# Interface mutations in a nanobody designed against a RelE/ParE family toxin

The target was a RelE/ParE family toxin from a type II toxin-antitoxin system of Holophagaceae; the sequence used may represent a single domain. Its binding site combined a short strand with a helical surface bearing both hydrophobic and charged side chains.

Toxin sequence: MATLKILFTDRALREMREILGFIAQDNPGAASDLAEQIMKSLDNKARFPKSGRRIPEAPDHPARELILPPCRIFYSMNEKALHVLGLIRSEQQFLLSRLGH

Starting nanobody (VHH): QVKLEESGGGLVQAGGSLRLSCAASERSLSRYAMAWFRQAPGAEREFVAVIRGSDGSTYYADSVKGRFTISRDNAKVTVYLQMNNLKREDTAVYFCAVSKMDLLLYIDQTYDYWGQGTQVTVSS

Structure prediction before any mutation:
């Protein structure tokens, strides 16, 4: 099976830095563990990109979500790459604009 | 301006060794993760190894485990890559990089500062 290249949007990078940085201030080990889990989960989606579900709040949008508490991770794909569109904490309200609209 | 300068590359026979160095221009970088990536001609840049500034923990790509060792001298803000038992597949330009997240990450987009690269060529 072909594995898609993982590419982050500028928004997704910023959101990942914010979440991991906040956790790392008080618990660097937890931040490191979450970072590892994020990358392992994204590697899995890079192999099986259609395995993520549609976003419940926007079911007609082509992006998919990956649930990794405390995060929701949004991504899309084409034939060459998996694009990470954003990351939010699970308690944050989803807004369609977060996907680049 | 932050600068990263790699050195120590060159031509080496298969089975040989090289030690790469990367000097950072600013001492404040000593608290951040420092990593090596490499790019062979016609290939995508790939992760090699990373060391955390905060605790010195390390992570390696599977292709180099057991042959390469990343280390750092925080007094000089220098990271090293000791490369042993070199193979033809190790031929590439090697890049030093720094991430302000200070985590063991292997995606190049998570790195903030990059060196110019040093060529390593392994002959058969």
């Amino acid at each position: 099976m072909a594995t898609l290249k993982i590419l982050f949007t500028d928004r997704a990078l910023r959101e990942m830095r914010e979440i991991l940085g906040f956790i790392a201030q008080d618990n660097p080990g937890a931040a490191s563990d979450l970072a590892e889990q994020i990358m392992k989960s994204l590697d899995n989606k890079a192999r099986f990109p259609k395995s993520g579900r549609r976003i419940p709040e926007a079911p007609d949008h082509p992006a998919r979500e990956l649930i990794l508490p405390p995060c929701r991770i949004f991504y899309s794909m084409n034939e060459k790459a998996l694009h990470v569109l954003g990351l939010i904490r699970s308690e944050q309200q989803f807004l369609l604009s977060r996907l680049g609209h | 301006q932050v600068k990263l300068e790699e050195s120590g590359g060159g031509l080496v026979q298969a089975g040989g060794s090289l030690r790469l160095s990367c000097a950072a221009s600013e001492r404040s970088l000593s608290r951040y993760a420092m990593a090596w990536f490499r790019q062979a001609p016609g290939a995508e840049r790939e992760f090699v190894a990373v060391i955390r500034g905060s605790d010195g923990s390390t992570y390696y790509a599977d292709s180099v485990k057991g042959r390469f060792t990343i280390s750092r001298d925080n007094a000089k803000v220098t990271v090293y890559l000791q490369m042993n038992n070199l193979k033809r597949e190790d031929t590439a330009v090697y890049f030093c990089a720094v991430s302000k997240m200070d985590l063991l990450l292997y995606i190049d987009q998570t790195y903030d500062y990059w060196g110019q690269g040093t060529q390593v060529t392994v002959s058969s």

All structures and binding effects were model predictions, and experiments might show otherwise. Residues were numbered sequentially along each chain, not by an antibody scheme. Each mutant was made from, and compared with, the best design so far, termed the parent sequence.

Initially, the nanobody's third complementarity-determining region (CDR3) supplied most contacts, spanning the toxin's strand and helices. Framework residue E44 added a salt bridge to toxin K5.

## CDR3 across the helices and strand

The first mutant combined L103→R, Y106→S and D112→S, and of the two designs, the parent sequence was the better predicted binder. The nanobody adopted a different pose. Residue 103 left toxin L20 and S32 for M39 and a salt bridge with D43, the former hydrogen-bond partner of nanobody Y106. S106 made a backbone hydrogen bond to toxin R17, which lost its salt bridge to residue 112.

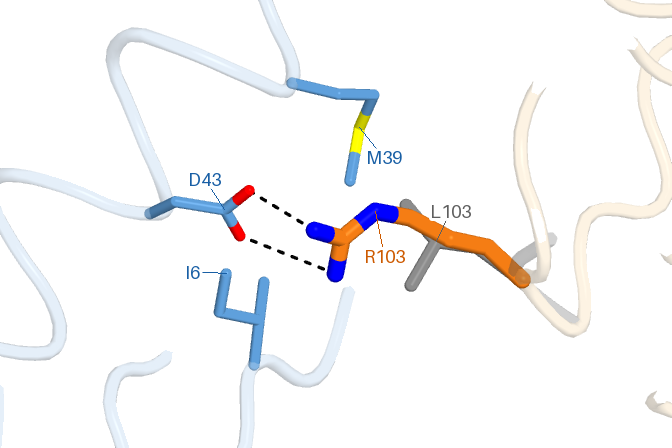
L103→R near toxin I6, M39 and D43, with the old binder superposed on the new pose (old side chain gray, new orange, toxin residues blue). In every panel, a dashed line is a polar contact in that particular model; the text follows the consensus of the predictions, so the two can differ.

With Q109→S, T110→S and D112→I, predicted binding was severely impaired, and no reliable pose emerged. Q109 had lain against toxin L7, F8 and L13 and hydrogen-bonded to the F8 backbone, while T110 and D112 had engaged toxin R17. Serine may have been too short to reach the strand, and isoleucine could not form a salt bridge.

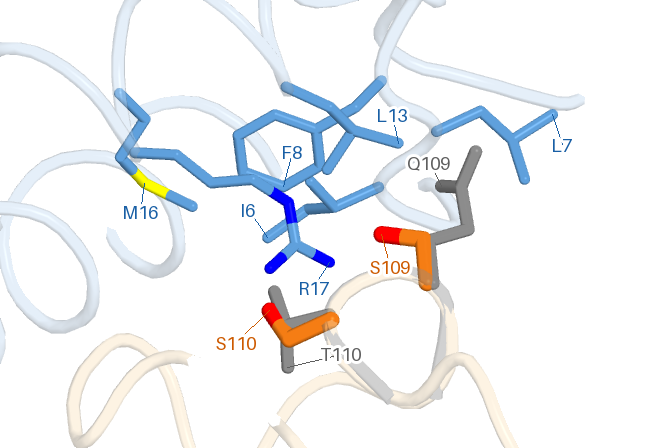
Q109→S and T110→S superposed on the parent pose, near toxin F8, L13 and R17.

The mutations L103→N, L105→D and T110→N appeared to hurt modelled binding greatly. The leucines had covered toxin L20, S32 and M39. Polar replacements would probably be costly to bury on this largely nonpolar surface, although the mutant could not be placed with confidence.

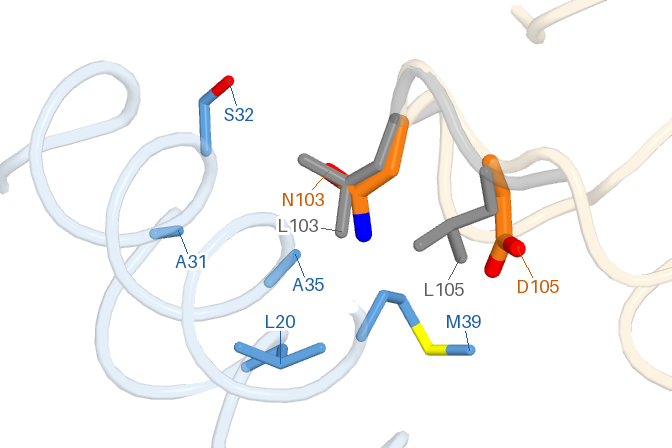
L103→N and L105→D superposed on the parent pose, near toxin L20, S32 and M39.

The set S99→N, L105→F and T110→F outperformed the parent sequence in predicted binding and was carried forward. F105 retained toxin M39 and added M16 and A35. F110 kept the backbone hydrogen bond to toxin R17 while settling against F8, L13 and M16. Residue 99 made no persistent contact before or after, so greater hydrophobic burial by the rings was the likeliest explanation, although no mutation was isolated.

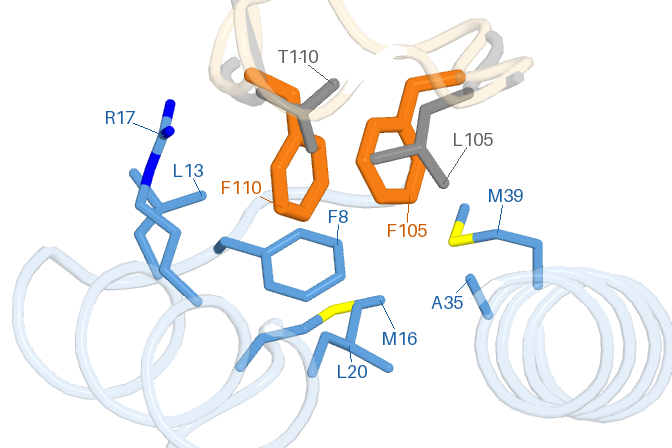
T110→F and L105→F among toxin F8, L13, M16, A35 and M39.

Between the F110→Y mutant and the new parent sequence, the better predicted binder was the parent. Tyrosine preserved contacts with toxin L13, M16 and R17 but lost F8, while nanobody E44 gained packing against toxin K5. The added hydroxyl may have fitted poorly in this nonpolar patch.

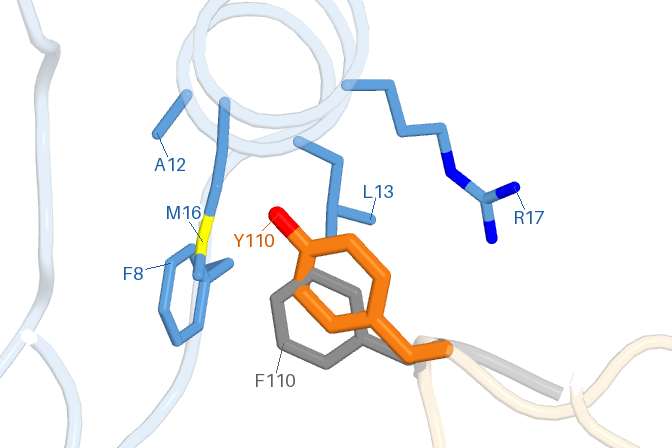
F110→Y beside toxin F8, L13, M16 and R17.

Computed binding was greatly impaired by Y106→L, I107→R and F110→M, which left the pose unresolved. Y106 had hydrogen-bonded to toxin D43, and I107 had rested against toxin I6, F8 and M39. Placing a charge among those hydrophobic residues while removing the F110 ring was a plausible cause.

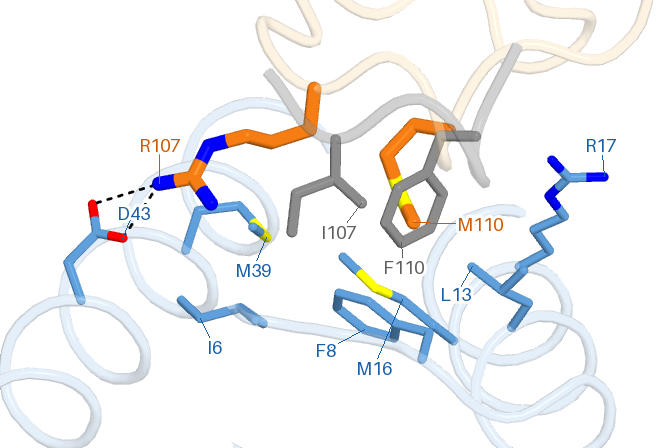
F110→M and I107→R near toxin I6, F8, L13 and M39.

## Toxin R17, D43 and the surface between them

The single mutation D112→F seemed to hurt predicted binding severely, and no dependable complex was obtained. Aspartate had formed a salt bridge with toxin R17. The result could have reflected loss of that charge pairing, difficulty accommodating a bulky ring, or both.

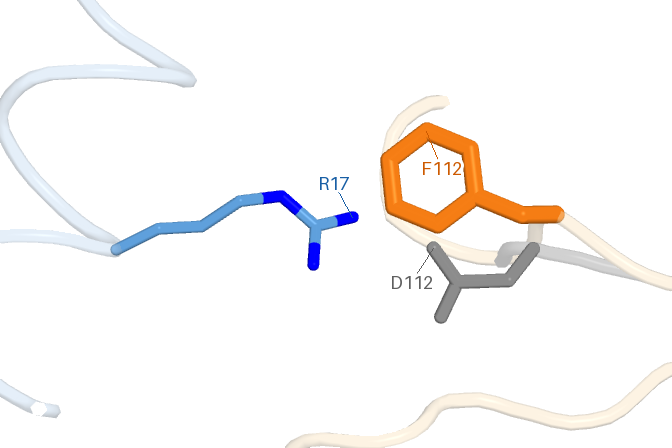
D112→F superposed on the parent pose, beside toxin R17.

The set R52→T, Y106→F and Y111→A fell far below the parent sequence in the predictions and gave no clear pose. It removed the groups through which R52, in CDR2, and Y106 had hydrogen-bonded to toxin S32 and D43, respectively. Y111 had only grazed toxin R17 but might have supported the loop's shape.

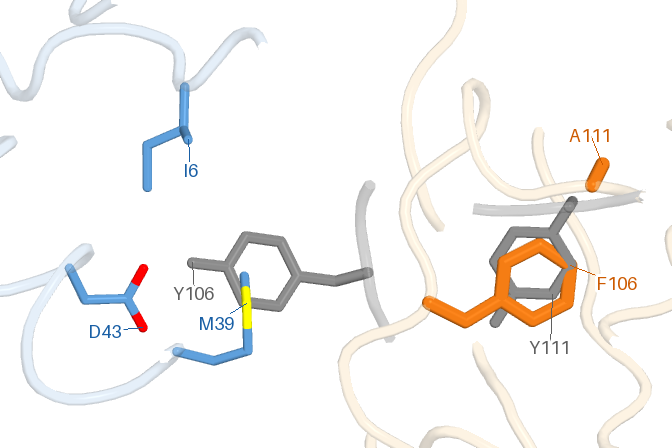
Y106→F and Y111→A superposed on the parent pose, with toxin I6, M39 and D43.

Compared with a mutant carrying F105→L, Y106→V and Y111→R, the parent sequence was by far the better predicted binder. The mutant's placement was uncertain. Both F105 and Y106 had leaned on toxin M39, so shrinking them together may have thinned the packing, while R111 could have brought a like charge near toxin R17.

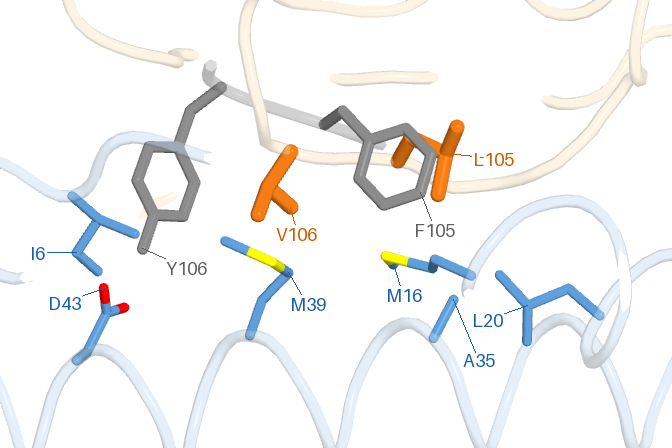
F105→L and Y106→V near toxin M16, A35, M39 and D43.

In the mutant with L103→K, F105→L and F110→T, modelled binding was much weaker, with no trustworthy pose. Two mutations restored starting residues, withdrawing the rings from toxin F8, L13, M16 and A35. Lysine also introduced a charge where L103 had met toxin S32 and A35, neither of which could neutralize it.

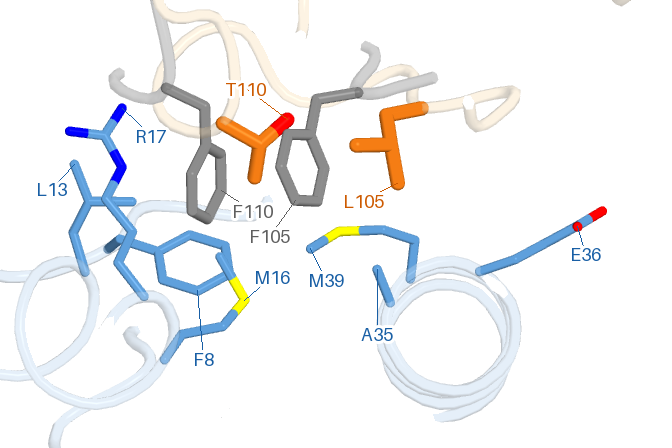
F110→T and F105→L near toxin F8, L13, M16 and M39.

Together, Q109→F, F110→T and D112→E appeared to hurt predicted binding badly, leaving the orientation undetermined. Phenylalanine lacked the amide with which Q109 could bond to the toxin F8 backbone, and threonine offered far less nonpolar surface than F110. Retaining a negative charge at 112, the partner of toxin R17, did not suffice.

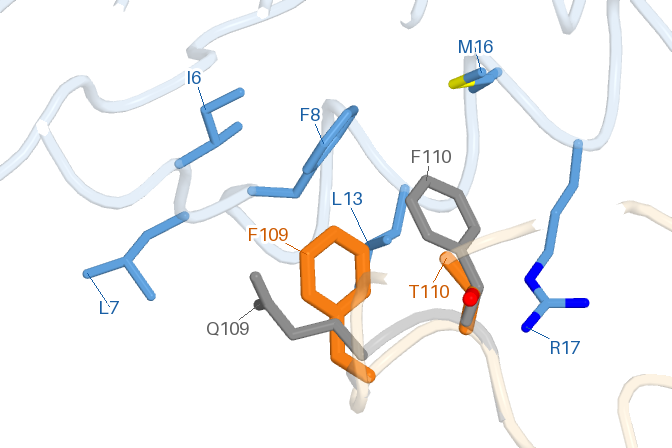
Q109→F and F110→T superposed on the parent pose, near toxin L7, F8, L13 and R17.

## The helical face around toxin S32 and M39

The L103→F mutant surpassed the parent sequence in computed binding and replaced it. Leucine had touched toxin S32 and A35; phenylalanine kept both and also reached L20 and A31. The small alanine and serine side chains probably left a shallow space that the broader ring filled more completely.

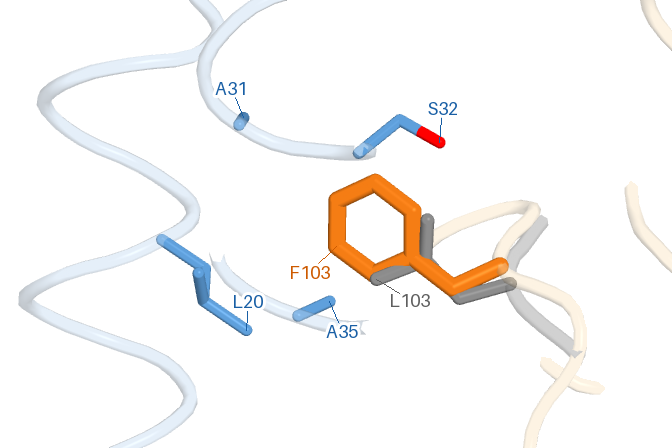
L103→F beside toxin L20, A31, S32 and A35.

When R52→S, F105→W and Q109→I were introduced, the parent sequence remained much the better predicted binder. No convincing pose was found. The hydrogen bonds from R52 to toxin S32 and from Q109 to the toxin F8 backbone were presumably lost, and tryptophan may have crowded toxin M16, A35 and M39.

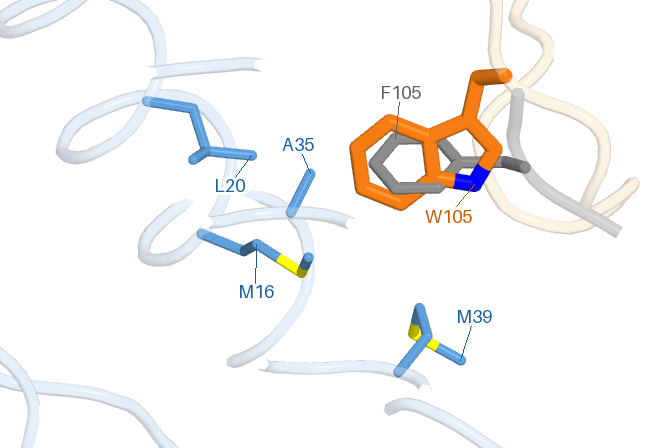
F105→W among toxin M16, L20, A35 and M39.

With G56→R in CDR2 and Y106→L and I107→V in CDR3, predicted binding improved, and this mutant became the parent sequence. L106 lay against toxin M39 and D43 without tyrosine's hydrogen bonds, and V107 kept toxin I6 and F8 but released M39. Residue 56 had no lasting contact in either form, and F105 lost toxin M16 and A35.

These local changes did not explain the gain. Elsewhere, however, nanobody R45 acquired a backbone hydrogen bond to toxin K5, Y59 met toxin K40, and D62 formed a salt bridge with toxin R47. The smaller CDR3 side chains may have let the body of the nanobody settle closer.

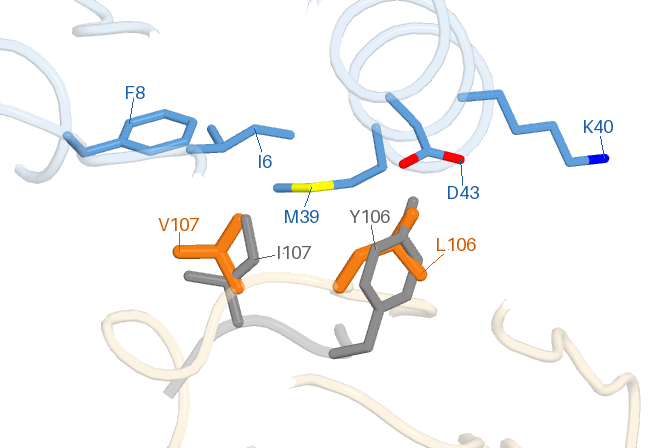
I107→V and Y106→L near toxin I6, F8, M39 and D43.

## The hydrophobic patch around toxin F8, M16 and L20

The mutations Y59→W, F103→L and F110→Y seemed to hurt computed binding greatly, and the complex was poorly defined. Leucine at 103 and tyrosine at 110 had each been less favorable than phenylalanine in single comparisons, suggesting poorer packing near toxin L20 and F8. Any effect of enlarging Y59, beside toxin K40, could not be separated.

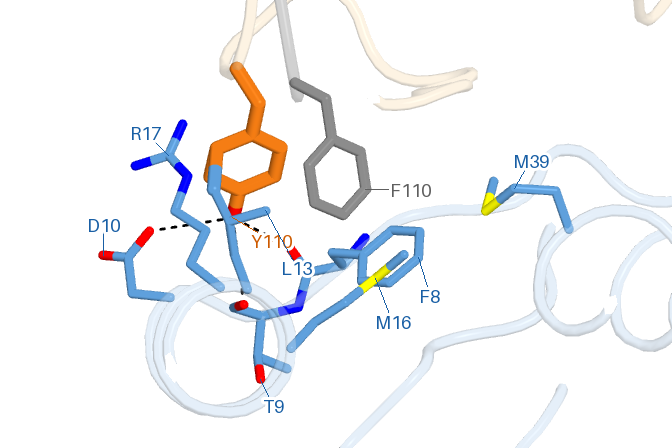
F110→Y near toxin F8, L13, M16, R17 and M39.

The set L104→R, F110→R and D112→S was predicted to underperform the parent sequence by a wide margin and yielded no reliable geometry. L104 had contacted toxin E36, and D112 by then only brushed toxin R17. F110 had been surrounded by toxin F8, L13, M16, R17 and M39, so a positive charge there was a likely liability.

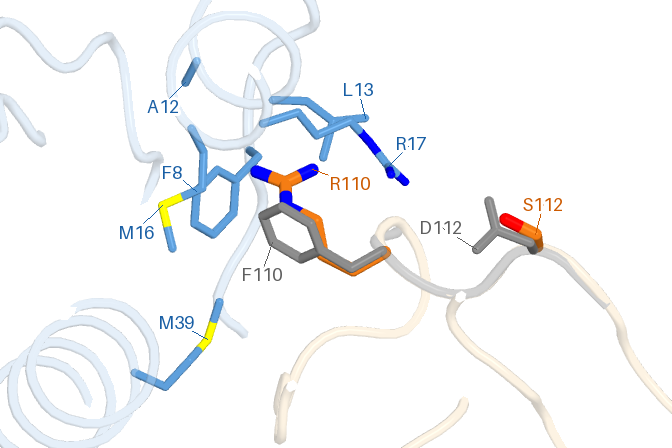
F110→R and D112→S superposed on the parent pose, near toxin F8, M16 and R17.

Of the F105→L mutant and the parent sequence, neither was clearly the better predicted binder, and the parent was retained. Leucine kept toxin M39 but lost L20. Meanwhile, nanobody Q109 gained contact with toxin L7, and E44 lost its salt bridge to toxin K5. In this background, an aromatic ring at 105 appeared dispensable.

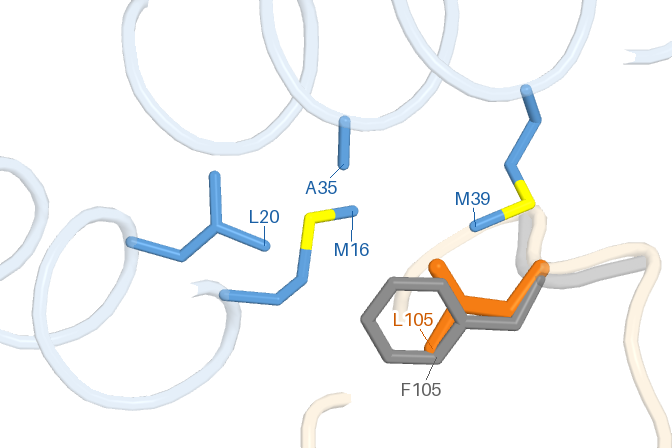
F105→L among toxin M16, L20, A35 and M39.

With Q109→M, F110→S and D112→Y, expected binding was severely impaired, and no pose could be assigned confidently. Methionine could not reproduce glutamine's hydrogen bond to the toxin strand, and serine probably left toxin F8, L13 and M16 uncovered. Tyrosine also removed the negative charge near toxin R17.

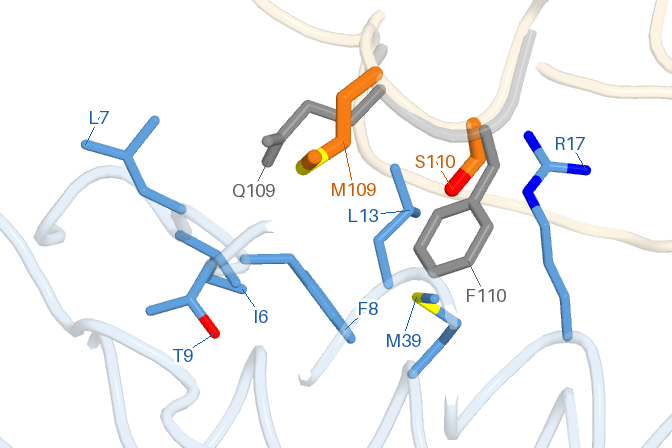
Q109→M and F110→S superposed on the parent pose, near toxin F8, L13 and R17.

## The interface as a whole

The best design carried G56→R, S99→N, L103→F, L105→F, Y106→L, I107→V and T110→F. It was predicted to bind far better than the starting nanobody, through a confidently modelled interface.

Final sequence: QVKLEESGGGLVQAGGSLRLSCAASERSLSRYAMAWFRQAPGAEREFVAVIRGSDRSTYYADSVKGRFTISRDNAKVTVYLQMNNLKREDTAVYFCAVNKMDFLFLVDQFYDYWGQGTQVTVSS

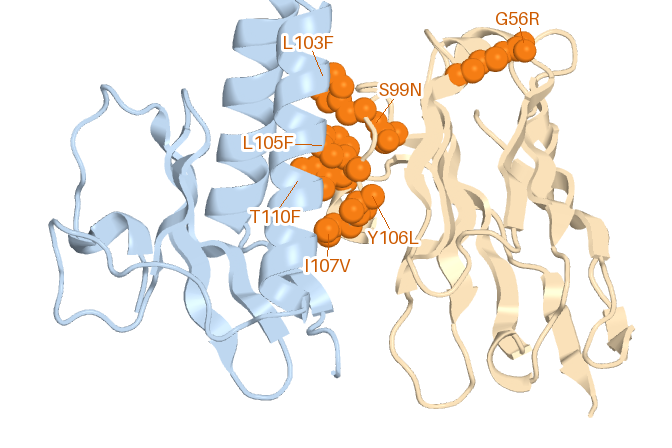
The final complex, with the toxin pale blue, the nanobody pale orange and side chains differing from the start as orange spheres.

The predictions favored a hydrophobic CDR3 with phenylalanine at 103, against toxin L20, A31, S32 and A35, and at 110, against toxin F8, L13 and M16. Single mutations supported both preferences. Position 105 accepted phenylalanine or leucine over toxin M39, while aliphatic L106 and V107 were favored as part of a set with R56.

Polar contacts bordered this core: Q109 with the toxin F8 backbone, R52 with toxin S32, E44 and D108 with toxin K5, and D62 with toxin R47. Every mutant that replaced Q109, R52 or D112 had weaker predicted binding, although only D112 was tested alone and its contact with toxin R17 later became marginal. Overall, the predictions favored keeping these polar residues and avoiding charged or strongly polar side chains at 103, 105, 107 and 110, including even an added hydroxyl on F110.